Binder design against a DUF4157 domain-containing protein

The target is a DUF4157 domain-containing protein from Alphaproteobacteria.

Target sequence: MWIPTGLTVADENYHLKTNTKIYSLGHNRYCAVLKSANLFIGYRNIDVYVSNKYMPGSCEHESIMNHENIHVQIFRDTLYKHAFGIEKAIRQRAKRIGPVYLRSADAAANKIERLLDAQIRPLFKRMSQDITRKNARIDTKSNYRREQAMCSNW

Starting binder: SKIPLYIFILINLGVPDLSKEEKEQLKEILKALNAGDKEEFFKLLEEARKSFKEEHKHVLDFVDEFEQMLSKQ

Modelled complex:
Amino acid sequence: MWIPTGLTVADENYHLKTNTKIYSLGHNRYCAVLKSANLFIGYRNIDVYVSNKYMPGSCEHESIMNHENIHVQIFRDTLYKHAFGIEKAIRQRAKRIGPVYLRSADAAANKIERLLDAQIRPLFKRMSQDITRKNARIDTKSNYRREQAMCSNW
Amino acid sequence: SKIPLYIFILINLGVPDLSKEEKEQLKEILKALNAGDKEEFFKLLEEARKSFKEEHKHVLDFVDEFEQMLSKQ
């Protein structure tokens, strides 16, 4: 049986909130200045599924769980690997966002948030691609055969 | 399982950074969030609200808001 008998799924996301100071310049003119940025990045959950064909405690169930736990470790390690670079990039971008002048306070603040989001989005995509690549390395036919050879009741 | 895993990043511009004590409190709050331990999370959050400097309370508001967003789904 070379088809996966388990599955690991993660809901990858990020949530950004900027905090700005708004100055009213009169005549419906506003200046927004970035004060701080808060970012959560990661996974809402990491779910592991094992086929109900294999009873907990069996050799086969343990083999599947060991494989899927490697996926969990890949998700965890890859998040930490990328988080440092993402923080540095966002910090550098945030320092270079100058005051934004618009005729709406909300529009000015939203533009600042969009500028930071535009920086985060490609970095988050790179992390997601790295996860996909690393997970694929253990989902090969040869690796499944090697792992499954450890048990005899597939 | 249904346990989240998030890293929190805070960038401050033009305001003092979190104190050592505030960083430790936030670390414990985030640990509770990532453990899915709602009771501990809200306990620690309320303690932090009493001790955080006013200029830093927006961090706690965001963390609270984020937990509520996670709980809706």
């Amino acid at each position: 049986m070379w088809i996966p008998t388990g599955l690991t799924v993660a809901d990858e996301n990020y949530h950004l909130k900027t905090n700005t100071k708004i100055y009213s310049l009169g005549h419906n003119r506003y200046c927004a200045v970035l004060k701080s940025a808060n970012l959560f990045i990661g996974y809402r959950n990491i779910d592991v599924y094992v086929s109900n064909k294999y009873m907990p405690g069996s050799c086969e169930h343990e083999s599947i769980m060991n494989h899927e736990n490697i996926h969990v470790q890949i998700f965890r390690d890859t998040l930490y690997k990328h988080a440092f670079g993402i923080e540095k990039a966002i910090r550098q971008r945030a320092k270079r966002i100058g005051p934004v002048y618009l005729r709406s306070a909300d529009a000015a603040a939203n533009k600042i948030e969009r500028l930071l989001d535009a920086q985060i989005r490609p970095l988050f995509k790179r992390m997601s691609q790295d996860i996909t690549r690393k997970n694929a390395r253990i989902d090969t036919k040869s690796n499944y055969r090697r792992e499954q050879a450890m048990c005899s009741n597939w | 399982s249904k346990i989240p895993l998030y890293i929190f990043i805070l960038i401050n511009l033009g305001v003092p950074d979190l104190s050592k004590e505030e960083k430790e409190q936030l670390k414990e709050i985030l640990k509770a969030l990532n453990a899915g331990d709602k009771e501990e999370f809200f306990k620690l959050l309320e303690e932090a609200r009493k001790s955080f400097k006013e200029e830093h309370k927006h961090v706690l508001d965001f963390v609270d808001e984020f937990e509520q967003m996670l709980s809706k789904q």

Nothing here is measured: all structures and binding effects are computational predictions.

1. For the binder in complex with the target, Phe8Arg+Leu33Met is predicted to reduce affinity greatly. In the starting binder, strand residue Phe8 lies against target Asn38 and Phe40, and Leu33 in the first helix also meets Phe40. The variant cannot be placed reliably. Exchanging an aromatic ring for a charge may disrupt this cluster, but neither replacement is tested alone.

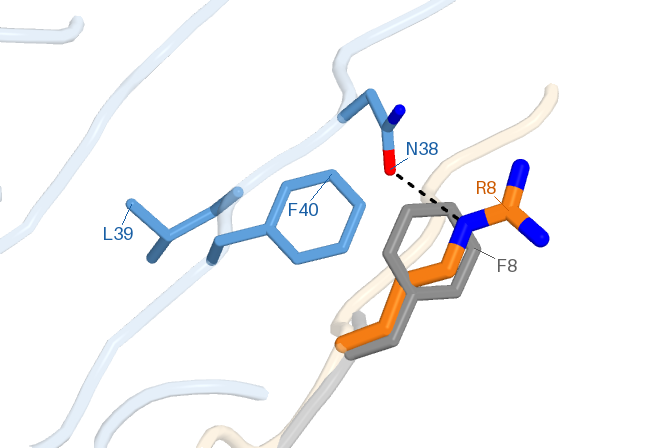
Phe8Arg, with the old side chain in gray, the new in orange, and target Asn38, Leu39 and Phe40 in blue. Only one of the repeated predictions is pictured each time, with dashes for its possible hydrogen bonds; the text follows the consensus of the predictions, so the two can differ.

2. The Phe66Leu mutant should bind far less avidly than the running best, by prediction. From the binder's third helix, leucine still reaches target His15 and Phe40, but binder Leu33 loses contact with Phe40. The broad phenyl ring probably fits these aromatic neighbors better.

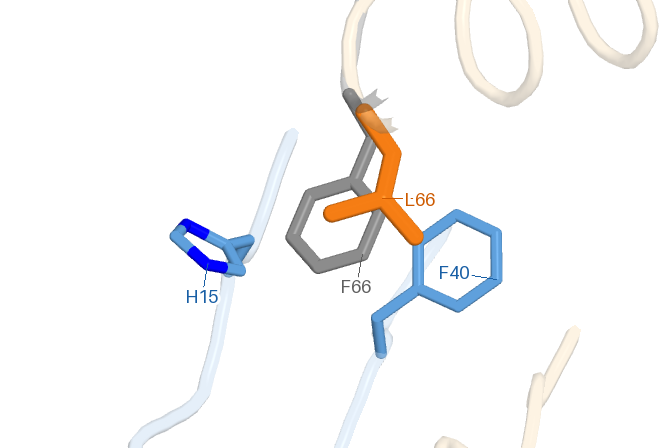
Phe66Leu beside target His15 and Phe40.

3. Tyr6Ala+Leu10Trp: predicted binding deteriorates sharply. In the binder strand, Tyr6 hydrogen-bonds to target Asn13 and the Arg44 backbone, and lies along Phe40 through Arg44. Alanine only brushes this surface, while Trp10, like the leucine before it, hardly engages the target. Losing tyrosine seems the likelier cause, and a new backbone bond from binder Ile3 to target Ile46 does not compensate.

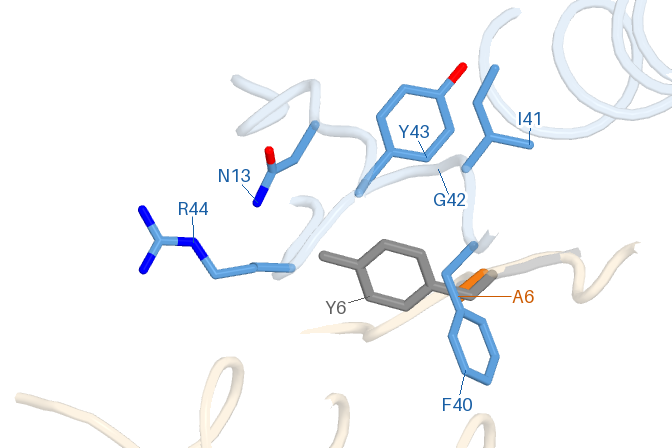
Tyr6Ala with target Asn13 and Phe40 through Arg44.

4. In the modelled complex, Phe62Leu is an affinity-reducing change. Phe62, in the binder's third helix, spans target His15, Lys17, Asn38 and Phe40; leucine retains only Lys17 and Asn38. Binder Leu30 and Leu33 also leave target Phe40, and binder Glu65 loses its salt bridge to target Lys17, suggesting that the ring organizes its surroundings.

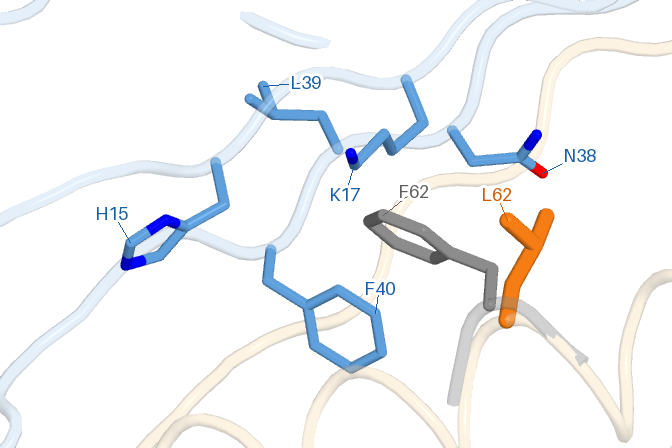
Phe62Leu among target His15, Lys17, Asn38 and Phe40.

5. The Ile9Pro mutant is expected to bind far less avidly than the running best. Binder Ile9 forms a backbone hydrogen bond with target Leu39 and rests against Leu39 and Glu87. No dependable bound structure emerges for the variant, plausibly because proline lacks an amide hydrogen and distorts strand pairing.

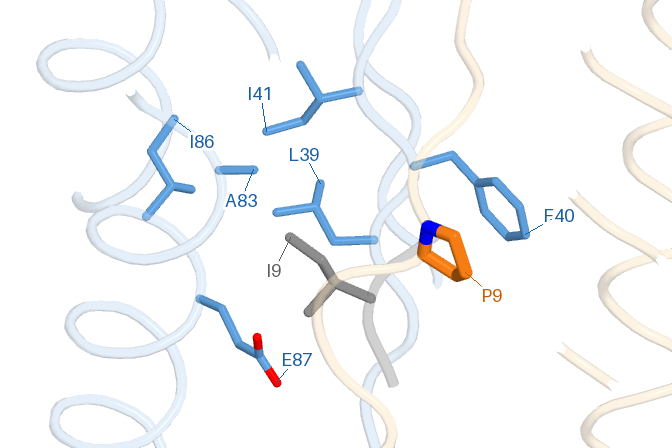
Ile9Pro near target Leu39, Ala83 and Glu87.

6. Ile11Leu: computed binding falls steeply. Binder Ile11 pairs its backbone with target Ala37 and leans on Arg91, whereas the leucine variant has no well-defined placement. Since the side chains are isomers, shape probably matters: isoleucine branches at the beta carbon, which favors an extended strand.

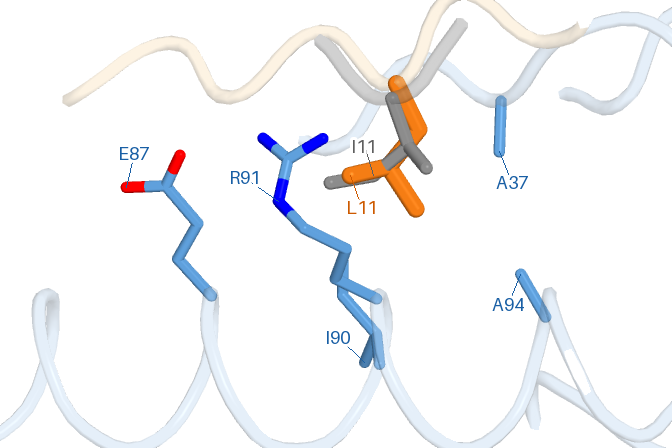
Ile11Leu near target Ala37, Ile90 and Arg91.

7. The Tyr6Asp+Phe8Met variant is predicted to lower affinity greatly. It removes the binder strand's rings that meet target Phe40, along with the tyrosine's means of reaching target Asn13. A short carboxylate and a flexible thioether presumably substitute poorly, though the bound arrangement is uncertain and their effects cannot be separated.

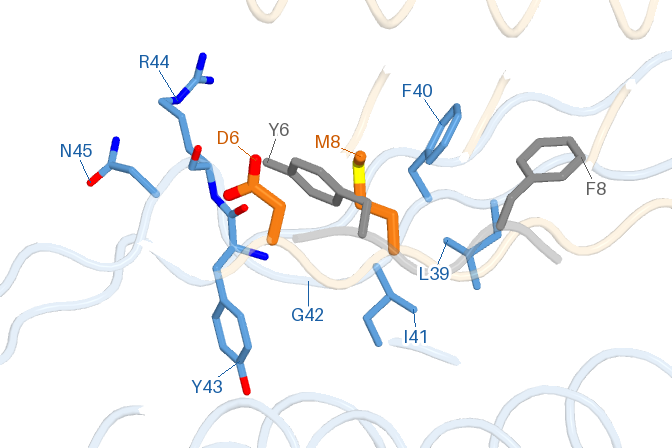
Tyr6Asp+Phe8Met laid onto the earlier design's pose, with target Leu39 through Asn45.

8. The Phe8Glu+Val15Ile mutant should, by computation, bind much less avidly. Binder loop residue Val15 only grazes target Lys35, whereas Phe8 covers target Asn38 and Phe40. The variant gives no trustworthy complex. Every Phe8 replacement so far shares this result, suggesting a need for the ring, although each has a companion edit.

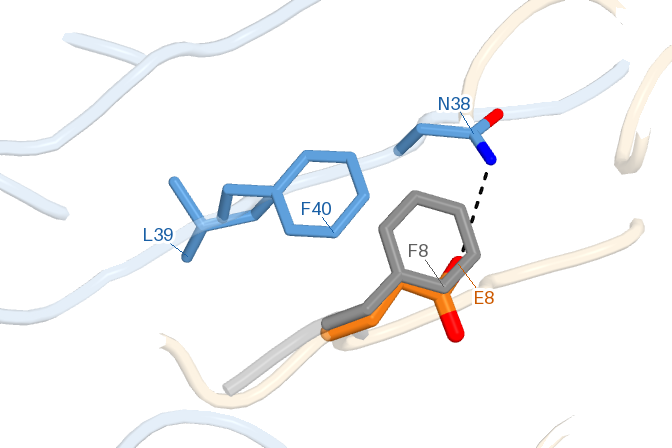
Phe8Glu beside target Asn38, Leu39 and Phe40.

9. Leu13Ala+Leu30Gly: predicted binding deteriorates severely. In the binder loop, Ala13 keeps the backbone bond to target Lys35 and contact with Leu34 and Lys35, but no longer reaches Ala94. Binder Gly30 gives up target Phe40. Lost nonpolar contact could contribute, as could glycine loosening the first helix.

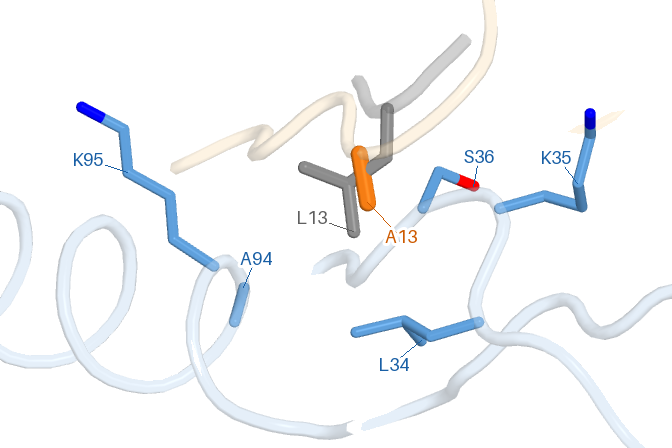
Leu13Ala with target Leu34, Lys35 and Ala94.

10. In the modelled complex, Ile3Phe+Leu5Phe is roughly affinity-neutral and is not kept. Either residue at binder position 3 only skims target Arg44 through Ile46. Binder Phe5 preserves the backbone bond to target Tyr43 and contact with Tyr43, Arg76 and Leu79, and adds Tyr80. This end of the strand appears to accept bulk without rewarding it.

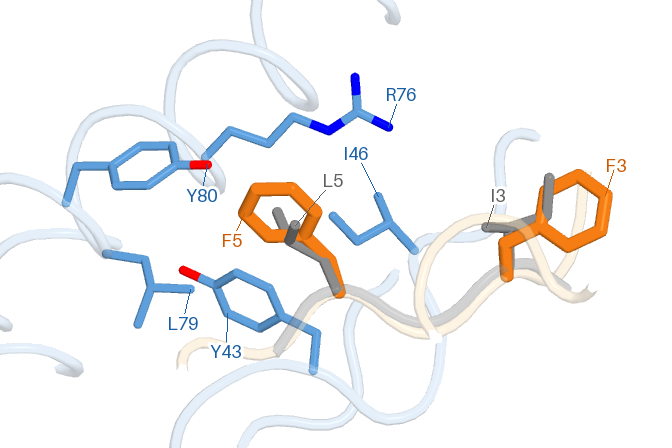
Ile3Phe+Leu5Phe with target Tyr43, Ile46, Arg76, Leu79 and Tyr80.

11. The Pro4Trp+Ile11Glu mutant is expected to bind far less avidly. Binder Trp4 stays against target Arg44 and adds a hydrogen bond to its backbone; binder Glu11 keeps its pairing with target Ala37 and gains a salt bridge to Arg91. These contacts do not explain the decline. Losing beta branching at position 11 is one possibility, consistent with Ile11Leu.

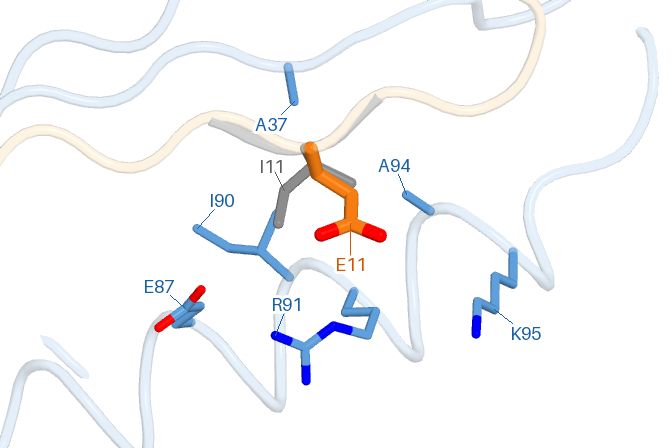
Ile11Glu near target Ala37, Glu87 and Arg91.

12. Ile9Ala+Leu33Ile: computed binding weakens. Binder Ala9 retains the backbone bond to target Leu39 and contact with Glu87, but no longer nestles against Leu39, while binder Ile33 scarcely reaches target Phe40. Thinner hydrophobic contact at either site may outweigh a new hydrogen bond from the binder's Leu10 backbone to target Arg91.

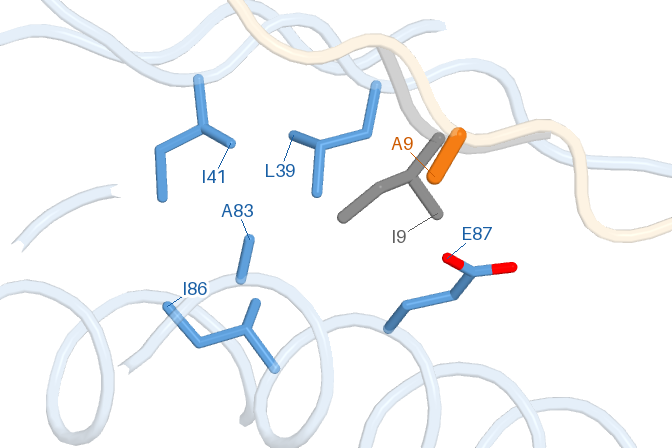
Ile9Ala with target Leu39, Ala83 and Glu87.

13. The Ile7Phe+Phe66Tyr variant is predicted to be strongly affinity-reducing. Binder strand position 7 keeps its backbone bond to target Ile41 and contact with Ala83, but trades Leu79 and Tyr80 for Phe84. Binder Tyr66 still meets target His15 and Phe40, while Tyr6 loses target Asn13 and Ile41. The larger residue may shift the strand, though the added hydroxyl could also cost.

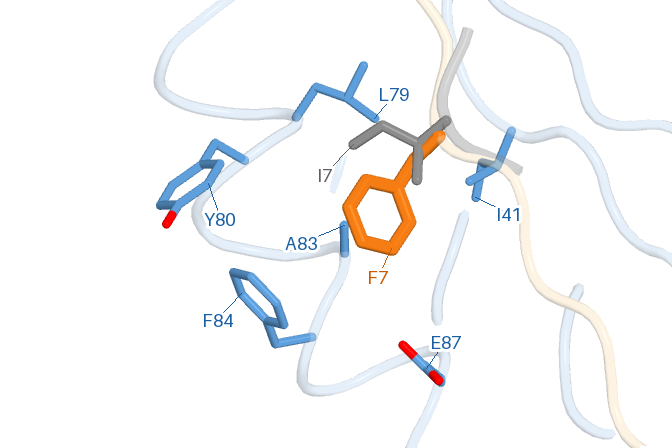
Ile7Phe among target Ile41, Leu79, Tyr80, Ala83 and Phe84.

14. The Met69Ser mutant is expected to bind more avidly and becomes the running best. Met69, in the binder's third helix, rests on target His15; serine merely brushes target Arg44, and binder Leu13 loses its packing against target Lys35. The contacts offer no clear explanation, though a small polar residue may suit this margin better than a long flexible one.

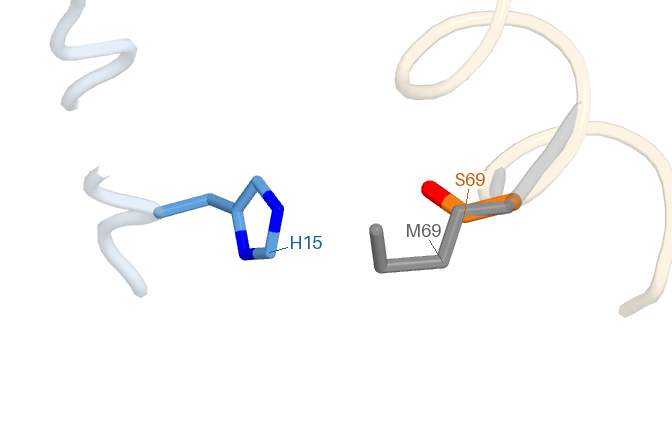
Met69Ser beside target His15.

15. Ile11Val: predicted binding holds about steady versus the running best, which keeps isoleucine. Valine preserves the backbone bond to target Ala37 and contact with Arg91. Unlike leucine and glutamate, it is beta-branched, strengthening the inference that this position depends on shape near the backbone.

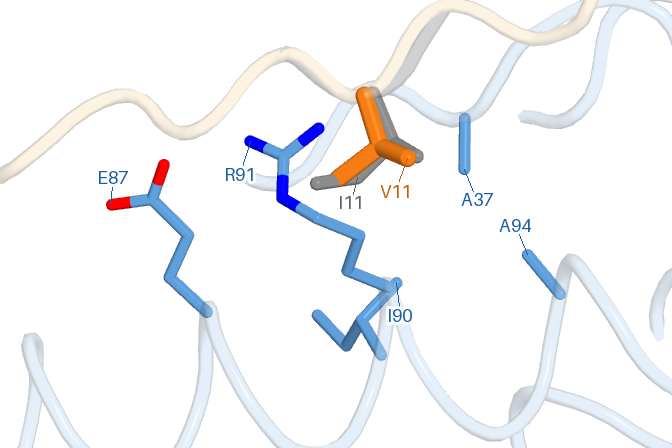
Ile11Val near target Ala37, Ile90 and Arg91.

16. In the modelled complex, Pro4Arg+Leu10Asn enhances affinity and is carried forward with Met69Ser. Binder Arg4 lies against target Arg44, as proline does, while Asn10 turns a glancing contact into a hydrogen bond with target Asn38. Binder Ile3 gains backbone pairing with target Ile46 and binder Ile11 reaches target Ile90, although binder Leu33 leaves target Phe40. The polar match, longer strand pairing without proline, or both may be responsible.

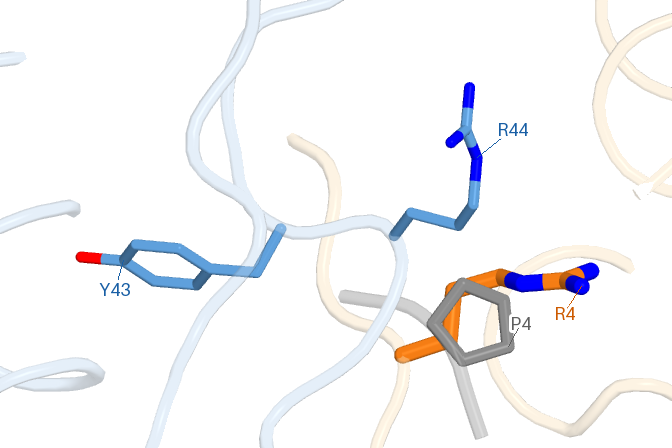
Pro4Arg beside target Tyr43 and Arg44.

17. The Leu13Phe mutant is predicted to bind much as the running best does and is set aside. The ring keeps target Leu34, Ala94 and the Lys35 backbone bond, trading Lys95 for contact with Lys35 and Ser36. Gains elsewhere, including a hydrogen bond from binder Asn12 to target Ser36, may offset bonds lost from binder Gly14 and Gln73 to target Lys35 and Arg44, respectively.

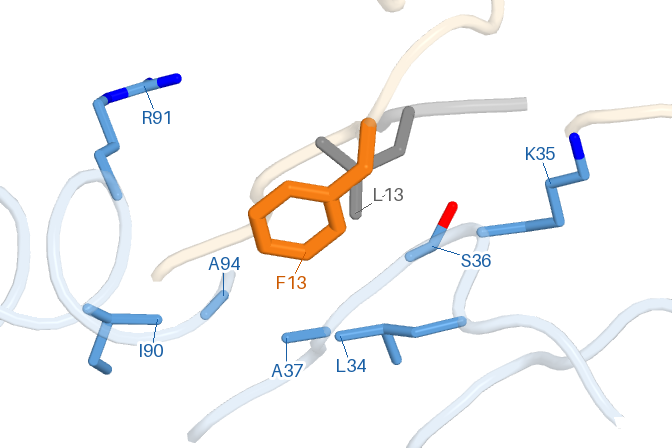
Leu13Phe with target Leu34, Lys35, Ser36 and Ala94.

18. Leu30Asn+Glu65Thr: computed binding is essentially unchanged, and the running best stands. Binder Asn30 hardly meets target Phe40, Thr65 forfeits the salt bridge to target Lys17, and Gln73 loses its hydrogen bond to target Arg44. Binder Leu33 returns to target Phe40 and Phe62 adds target Leu39, perhaps compensating.

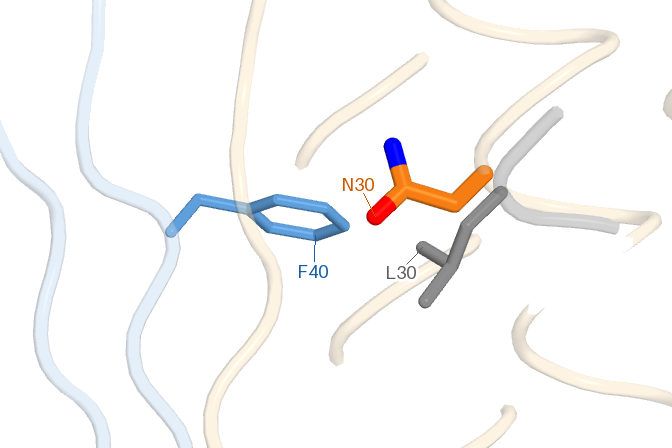
Leu30Asn beside target Phe40.

19. Ile9Val is predicted to be about affinity-neutral and is not adopted. Valine keeps the backbone bond to target Leu39 and contact with Glu87, but loses packing against Leu39; binder Gly14 also loses its bond to target Lys35. Alanine makes the same direct contacts, so that earlier decline may reflect lost beta branching or the accompanying Leu33Ile.

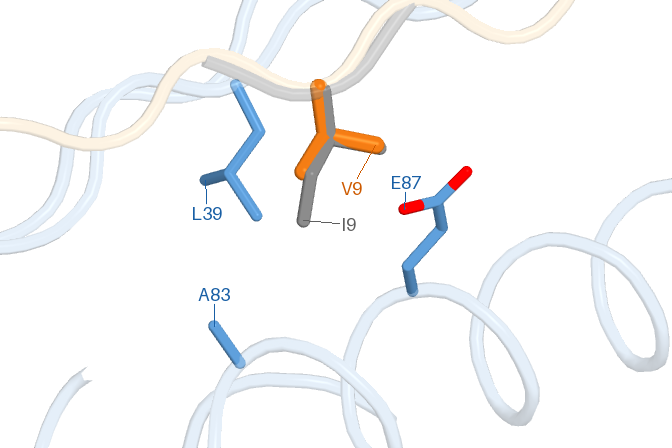
Ile9Val with target Leu39, Ala83 and Glu87.

The overall best design carries Pro4Arg+Leu10Asn+Met69Ser. It is predicted to bind far better than the starting binder, with a confidently modelled interface.

Final binder: SKIRLYIFININLGVPDLSKEEKEQLKEILKALNAGDKEEFFKLLEEARKSFKEEHKHVLDFVDEFEQSLSKQ

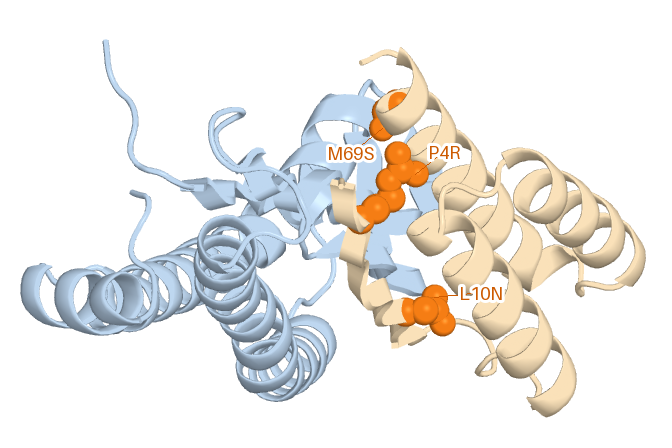
The final complex, with the target pale blue, the binder pale orange and side chains that differ from the start as orange spheres.

The predictions favor a binder strand whose backbone pairs along the target from Ile46 to Ala37, through binder positions 3, 5, 7, 9 and 11, followed by a loop bonded to target Lys35. Toward the target's helices, they favor nonpolar side chains: leucine or phenylalanine at binder positions 5 and 13, probably isoleucine at 7, and beta-branched isoleucine or valine at 9 and 11. Around target Phe40, they favor keeping the binder's aromatic Tyr6, Phe8, Phe62 and Phe66, with the cleanest evidence for the last two.

Polar residues are favored at binder position 69 (serine) and, as a pair, at 4 and 10 (arginine and asparagine), while the salt bridge from binder Glu65 appears dispensable. The predictions argue against proline at 9, leucine at 11 and removing rings from the aromatic cluster, and an added salt bridge or a larger side chain is no assurance of better computed binding.